The target is a DUF982 domain-containing protein from Rhizobiaceae.

Target sequence: MSEVRFPSPIRVLSPGSSLIVSTVWEAVEYLKQWPSKRGSHYRIARQHCLDALDGLRSPRAAQASFITAVKTAGLLL

Starting minibinder: NKNLSKKEKEEEKYVKKKKREVFIIFAILDRIVDKNKAEGKDAKKDPDYKYYRKELFKVGKQAKFTDEQIDTILELLFD

Predicted structure:
């Protein structure tokens, strides 16, 4: 599968450490391990990241939605 | 890619089609999970869930997803 990269890396909180999320797939993996409540911003980020893997949404747009979700959940570093 | 052979272009087109189908099946599974949640039921016991989960793995392989990647996608359906 071709790698779909974000325009820039995103640093996020992980239990006991931090992670760098550089690709849409890495964002999907983080969403699987989502350490917070799965609210509306989580579901939007999920859909936009899957749309980007599908090729129906730009990586930049998926990044914006992922950042909003992690920021809102207090996970953005 | 203009430099791809005819065979490589057909394979690329096939894989792209199968990738689209993966996300269509995911959307079907998402609706099944939402329906079962609204009814207080375990979606994993729903025959429609079981059928489309199997289809997701089958089509996912054709789309060049690994089984681990399909498992990751499936885990997104549940809280």
């Amino acid at each position: 599968m071709s790698e779909v990269r974000f325009p820039s890396p995103i640093r996020v909180l992980s239990p006991g450490s931090s992670l760098i999320v550089s690709t849409v797939w890495e964002a999907v993996e983080y969403l699987k391990q989502w350490p917070s409540k799965r609210g509306s911003h989580y579901r939007i980020a999920r859909q936009h990241c899957l749309d980007a893997l599908d090729g129906l949404r730009s990586p930049r747009a998926a990044q914006a939605s992922f950042i909003t979700a992690v920021k809102t959940a207090g996970l953005l570093l | 890619n203009k430099n791809l052979s005819k065979k490589e272009k057909e394979e690329e087109k096939y894989v792209k089609k199968k990738k689209r189908e993966v996300f269509i099946i995911f959307a079907i599974l998402d609706r099944i999970v939402d329906k079962n949640k609204a009814e207080g039921k375990d979606a994993k016991k729903d025959p429609d869930y079981k059928y489309y989960r199997k289809e997701l793995f089958k089509v996912g392989k054709q789309a060049k997803f690994t089984d681990e990647q399909i498992d990751t996608i499936l885990e997104l359906l549940f809280d």

Every structure and change in binding described here is a computational prediction, not an observation.

## Candidate 1

In the starting design, our current lead, Gln69 and Thr72 of helix 3 touch target Trp25, and Thr72 also meets target Lys32. Weaker or stronger in the model: the binder with glutamine 69 to valine and threonine 72 to aspartate?

Prediction: Far weaker, with no reliable bound structure. Aspartate may fit poorly beside the tryptophan ring, but either mutation could be responsible.

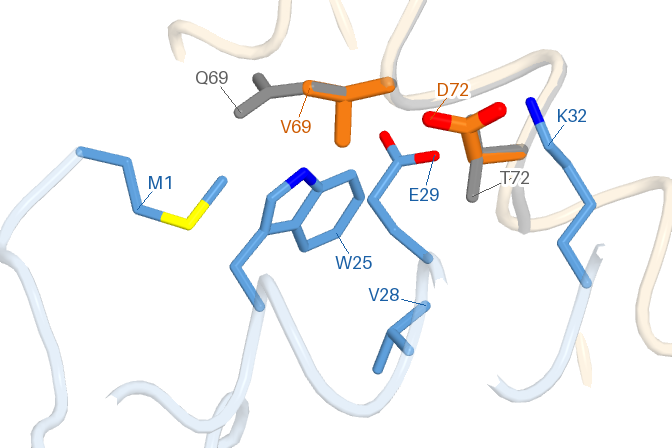
Glutamine 69 to valine and threonine 72 to aspartate, overlaid on the lead near target Trp25 and Lys32, with old side chains gray, new ones orange and target residues blue. Only one of the repeated predictions is pictured each time, with dashes for its possible hydrogen bonds; only those that persist from model to model count as bonds in the text.

## Candidate 2

The same binder pair lies against target Trp25. True or false: glutamine 69 to glutamate with threonine 72 to serine is expected to cost binding.

Prediction: True, much binding is lost, and the binder's placement becomes uncertain. Adding a charge or removing a methyl group may spoil the packing around the ring.

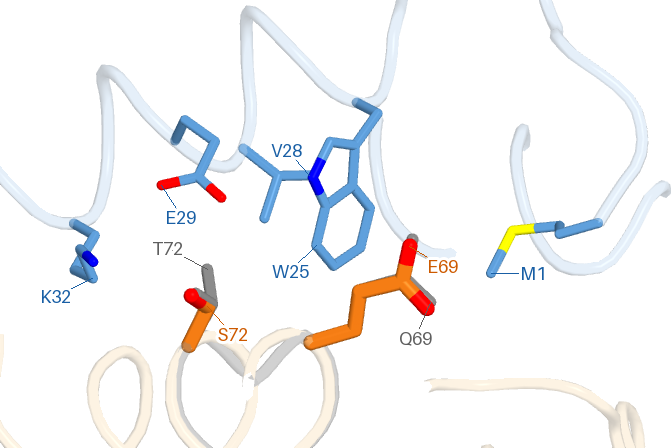
Glutamine 69 to glutamate and threonine 72 to serine, overlaid on the lead near target Trp25 and Lys32.

## Candidate 3

Binder Asp30, in helix 1, forms salt bridges with target Arg43 and Arg46. If we mutate aspartate 30 to glutamate, do we lose predicted affinity?

Prediction: Yes, affinity falls sharply, and no dependable complex emerges. The charge is unchanged, so the arginines probably need the shorter side chain's geometry.

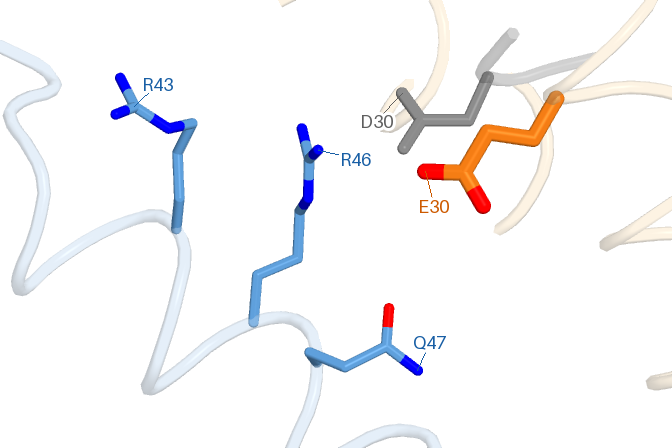
Aspartate 30 to glutamate, beside target Arg43, Arg46 and Gln47.

## Candidate 4

Binder Glu75, in helix 3, rests against target Lys32. Can the glutamate 75 to leucine variant out-bind the current lead in the model?

Prediction: No, it falls far short, without a settled binding position. A branched, greasy side chain may be a poor neighbor for the charged lysine.

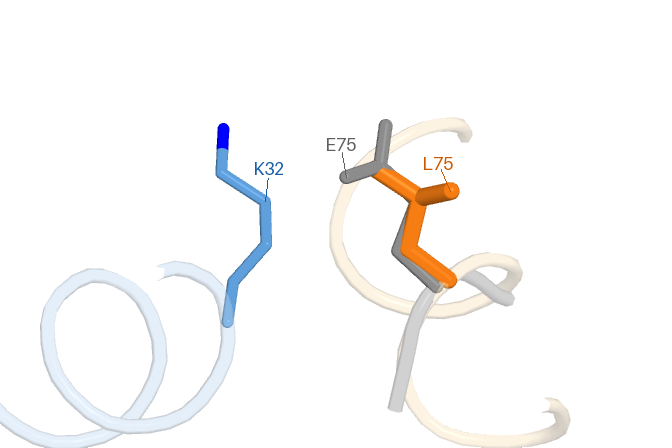
Glutamate 75 to leucine, beside target Lys32.

## Candidate 5

Binder Lys19, in helix 1, hydrogen-bonds to the backbone of target Leu53 and touches target Asp54. Does lysine 19 to leucine weaken computed binding?

Prediction: Yes, severely, leaving the new contacts uncertain. Leucine's side chain cannot donate that hydrogen bond or complement the nearby acid, which may explain the loss.

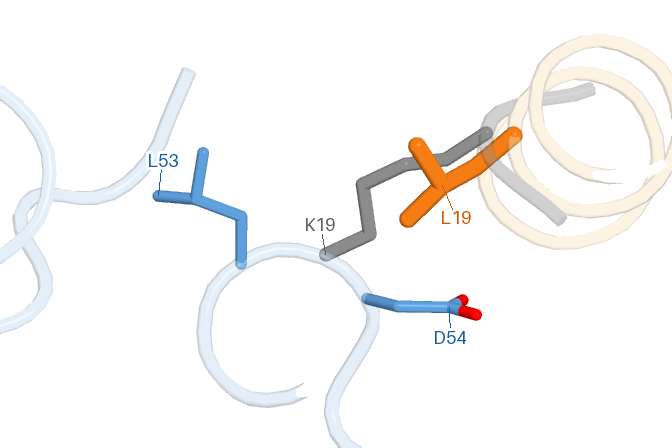
Lysine 19 to leucine, overlaid on the lead near target Leu53 and Asp54.

## Candidate 6

Binder Thr72 sits against target Trp25 and Lys32. Weaker or stronger in the model: the binder with threonine 72 to tyrosine?

Prediction: Much weaker, and the binder cannot be placed reliably. The large ring probably crowds a space suited to threonine.

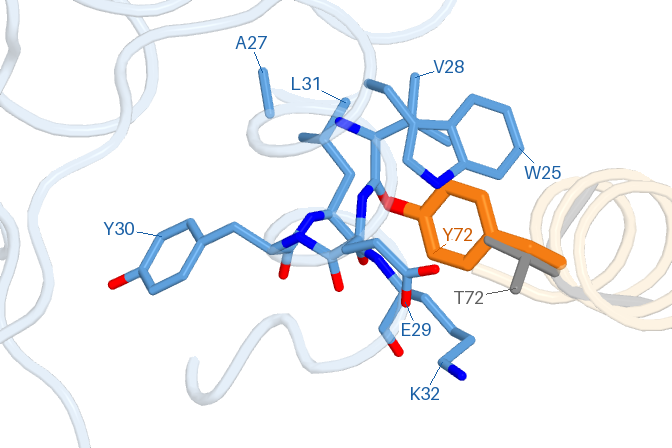
Threonine 72 to tyrosine, overlaid on the lead near target Trp25, Val28, Glu29 and Lys32.

## Candidate 7

Binder Ile24, in helix 1, has no consistent contact with the target. True or false: isoleucine 24 to histidine is expected to cost binding.

Prediction: False; it gains binding and becomes the current lead. His24 makes no lasting target contact either, but binder Arg20 gains a hydrogen bond to the backbone of target Asp54. The benefit may be indirect, through how helix 1 sits.

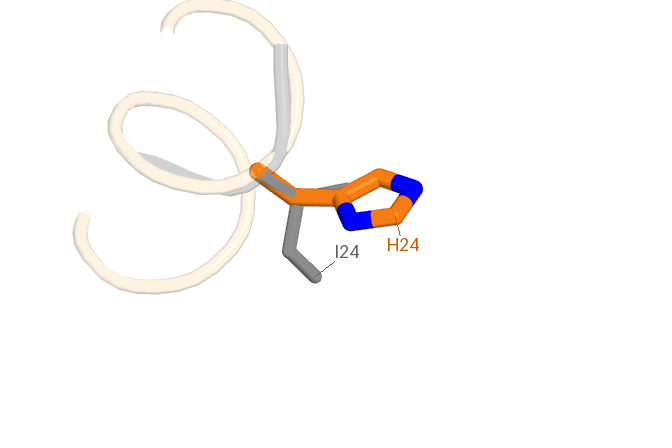
Isoleucine 24 to histidine, with no target residue close enough to draw.

## Candidate 8

Neither Ala27 in binder helix 1 nor Asp71 in helix 3 steadily touches the target. If we mutate alanine 27 to proline and aspartate 71 to glutamate, do we lose predicted affinity?

Prediction: No, we gain it, and both mutations join the current lead. New backbone hydrogen bonds link binder Glu75 with target Arg38 and binder Leu76 with target Tyr42. Proline often bends helices and might adjust the fit, but neither mutation is tested alone.

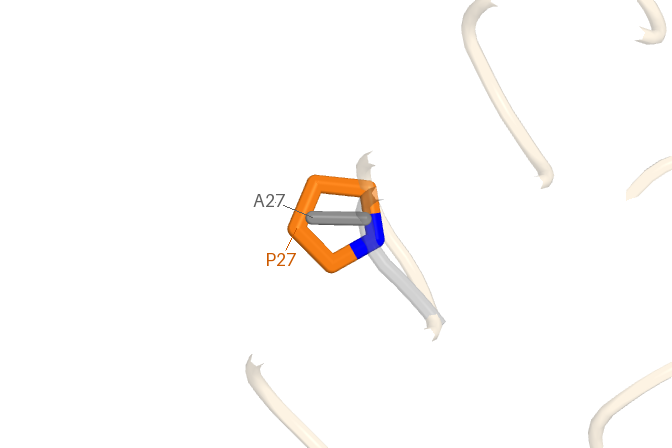
Alanine 27 to proline, with no target residue within drawing range.

## Candidate 9

Binder Lys64 lies in a loop, without a regular partner on the target. Can the lysine 64 to tyrosine variant out-bind the current lead in the model?

Prediction: No, it roughly ties, so lysine stays. Tyrosine finds no steady partner either, which probably explains the indifference.

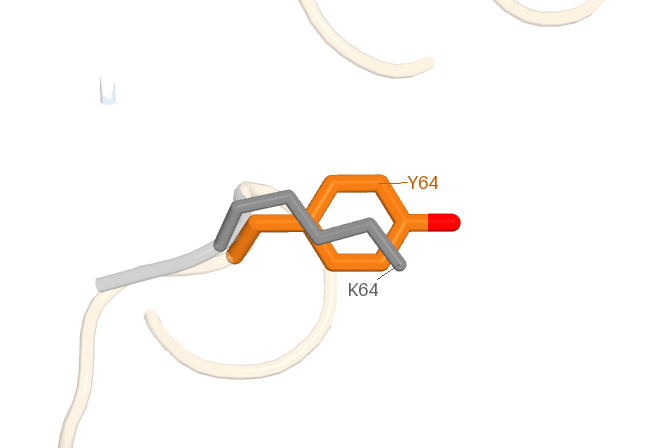
Lysine 64 to tyrosine, with no target residue near enough to show.

## Candidate 10

Binder Phe23, in helix 1, nestles against target Leu50, Leu53 and Asp54. Does phenylalanine 23 to tyrosine weaken computed binding?

Prediction: Yes, greatly, and no trustworthy bound arrangement remains. Tyrosine adds only a hydroxyl, suggesting that this leucine-lined patch lacks either room or a hydrogen-bond partner for it.

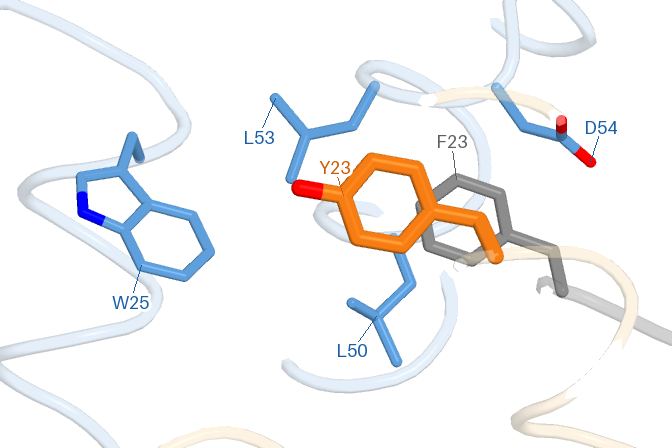
Phenylalanine 23 to tyrosine, beside target Leu50, Leu53 and Asp54.

## Candidate 11

Binder Arg20, in helix 1, forms a salt bridge with target Asp54, hydrogen-bonds to its backbone and touches target Leu56. Weaker or stronger in the model: the binder with arginine 20 to methionine?

Prediction: Far weaker, with the interface unresolved. Methionine is long and flexible but cannot replace either polar interaction, the likely cause.

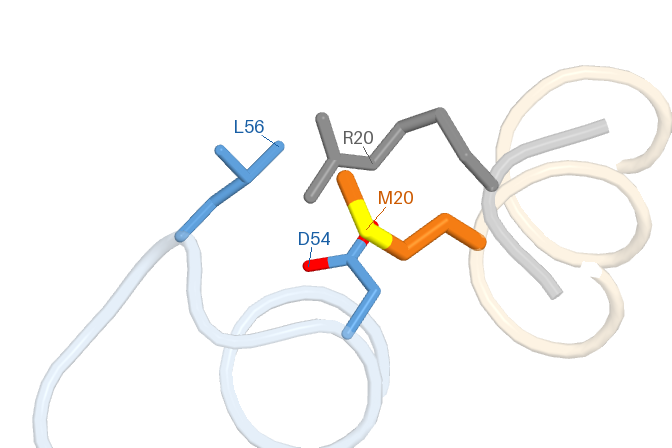
Arginine 20 to methionine, beside target Asp54 and Leu56.

## Candidate 12

Binder Leu76, in helix 3, tucks among target Val28, Leu31, Lys32, Arg46 and Leu50, while its backbone hydrogen-bonds to target Tyr42 and Arg46. True or false: leucine 76 to glutamine is expected to cost binding.

Prediction: True, the loss is large, and no clear binding mode survives. Burying a polar amide in this largely nonpolar pocket is probably costly.

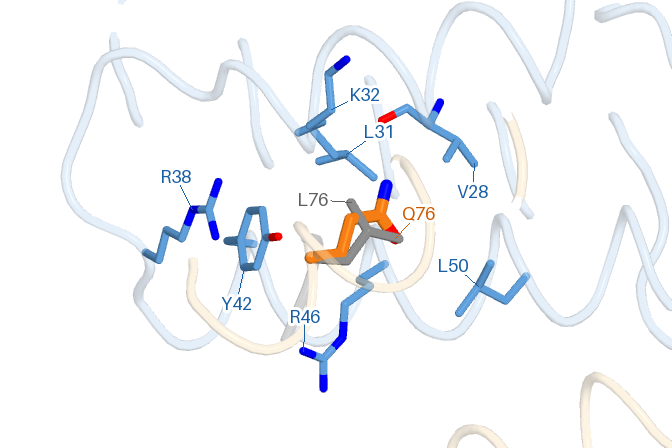
Leucine 76 to glutamine, overlaid on the lead near target Val28, Leu31, Lys32, Arg46 and Leu50.

## Candidate 13

Binder Glu75 touches target Lys32, and its backbone now hydrogen-bonds to target Arg38. If we mutate glutamate 75 to glycine, do we lose predicted affinity?

Prediction: No, we gain it, and this becomes the current lead. Gly75 gives up the lysine contact but keeps the backbone bond. Since leucine fares badly here, the position may favor little bulk or a flexible backbone, with the negative charge dispensable.

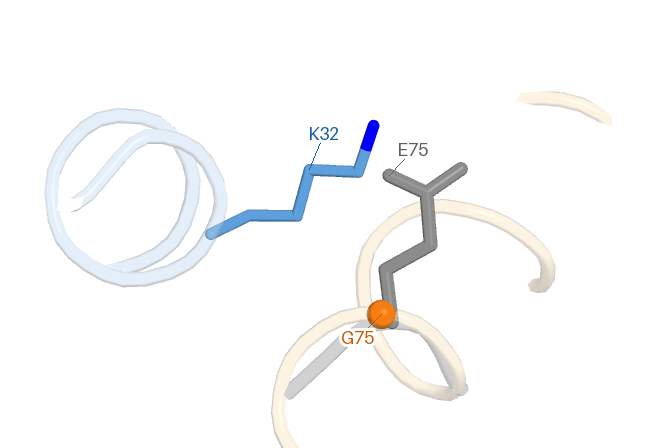
Glutamate 75 to glycine, beside target Lys32.

## Candidate 14

In binder helix 1, Phe23 covers target Leu50, Leu53 and Asp54, while Phe26 lies against target Arg46 and Leu50. Can the variant with phenylalanine 23 to asparagine and phenylalanine 26 to tyrosine out-bind the current lead in the model?

Prediction: No, it falls far short, with no convincing fit. Both mutations add polarity around target Leu50, a plausible cause, though their effects cannot be separated.

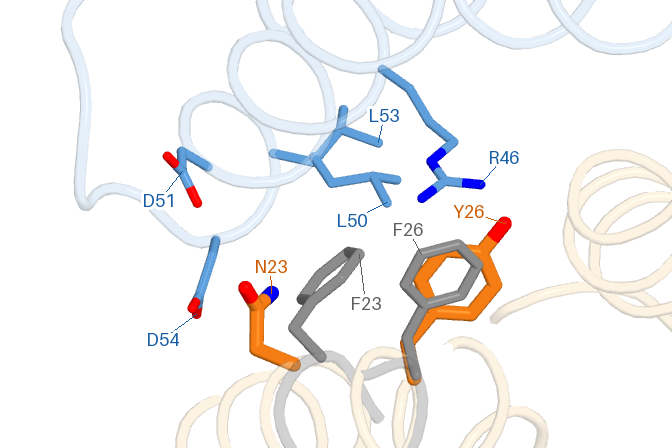
Phenylalanine 23 to asparagine and phenylalanine 26 to tyrosine, overlaid on the lead near target Arg46, Leu50 and Leu53.

## Candidate 15

Binder Phe26 contacts both charged Arg46 and nonpolar Leu50 on the target. Does phenylalanine 26 to aspartate weaken computed binding?

Prediction: Yes, drastically, and the complex becomes ill-defined. Aspartate could in principle pair with arginine, but that apparently cannot replace the ring's broad packing surface.

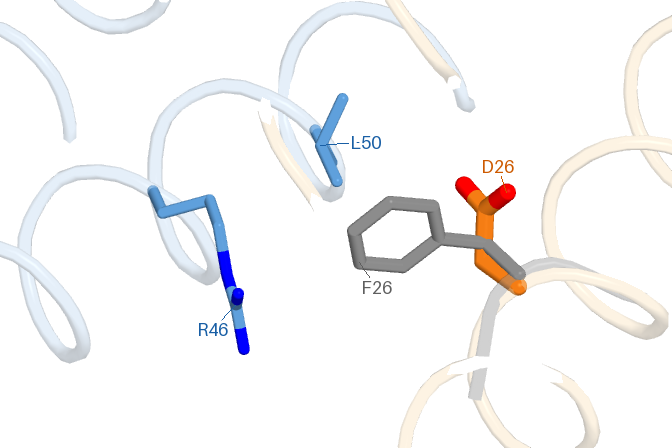
Phenylalanine 26 to aspartate, overlaid on the lead near target Arg46 and Leu50.

## Candidate 16

Binder Asp34, in helix 1, forms a salt bridge with target Arg43, and binder Gln69 touches target Trp25. Weaker or stronger in the model: the binder with aspartate 34 to glutamate and glutamine 69 to arginine?

Prediction: Far weaker. Glu34 keeps the bridge, and Arg69 keeps the tryptophan contact while adding a salt bridge to target Glu3. Binder Thr72 gains contact with target Val28 and a hydrogen bond to target Glu29. However, binder Gly75 and Leu76 lose their backbone bonds to target Arg38 and Tyr42, respectively. Those losses may outweigh the gains, though neither mutation can be singled out.

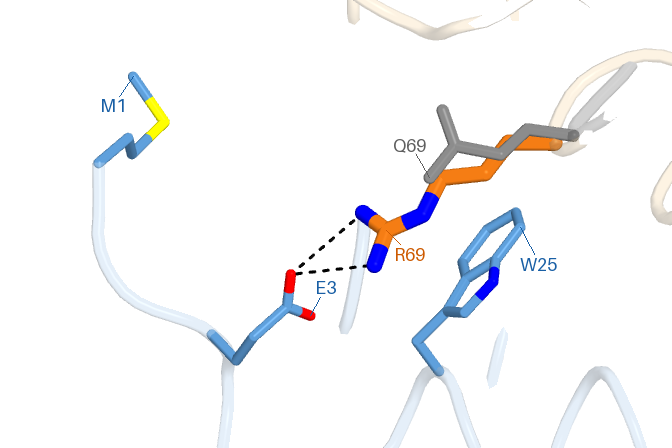
Glutamine 69 to arginine, beside target Met1, Glu3 and Trp25.

## What the target wants

The best design carries isoleucine 24 to histidine, alanine 27 to proline, aspartate 71 to glutamate and glutamate 75 to glycine. It has a confidently modelled interface and is predicted to bind far better than the start.

Final sequence: NKNLSKKEKEEEKYVKKKKREVFHIFPILDRIVDKNKAEGKDAKKDPDYKYYRKELFKVGKQAKFTDEQIETILGLLFD

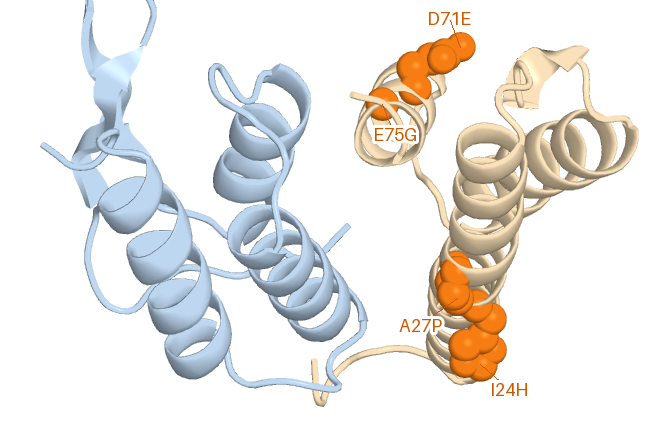
The final complex, with the target pale blue, the binder pale orange and mutated side chains as orange spheres.

The predictions favor a nonpolar center: binder Phe23, Phe26 and Leu76 gathered around target Leu50. Beside it, they favor positive Lys19 and Arg20 on the binder facing target Leu53 and Asp54, and acids at binder positions 30 and 34 facing the target's arginines, specifically the shorter aspartate at 30. Binder Gln69, compact Thr72 and nonpolar Ile73 cover target Trp25. Glycine is the preferred residue of those tried at binder position 75, in a stretch whose backbone bonds to target Arg38, Tyr42 and Arg46.

The predictions disfavor added polarity in the center, bulky replacements at binder positions 72 and 75, and nonpolar ones at 19 and 20. Their gains come from changing residues outside direct contact or trimming a dispensable side chain, while the main contacts stay intact.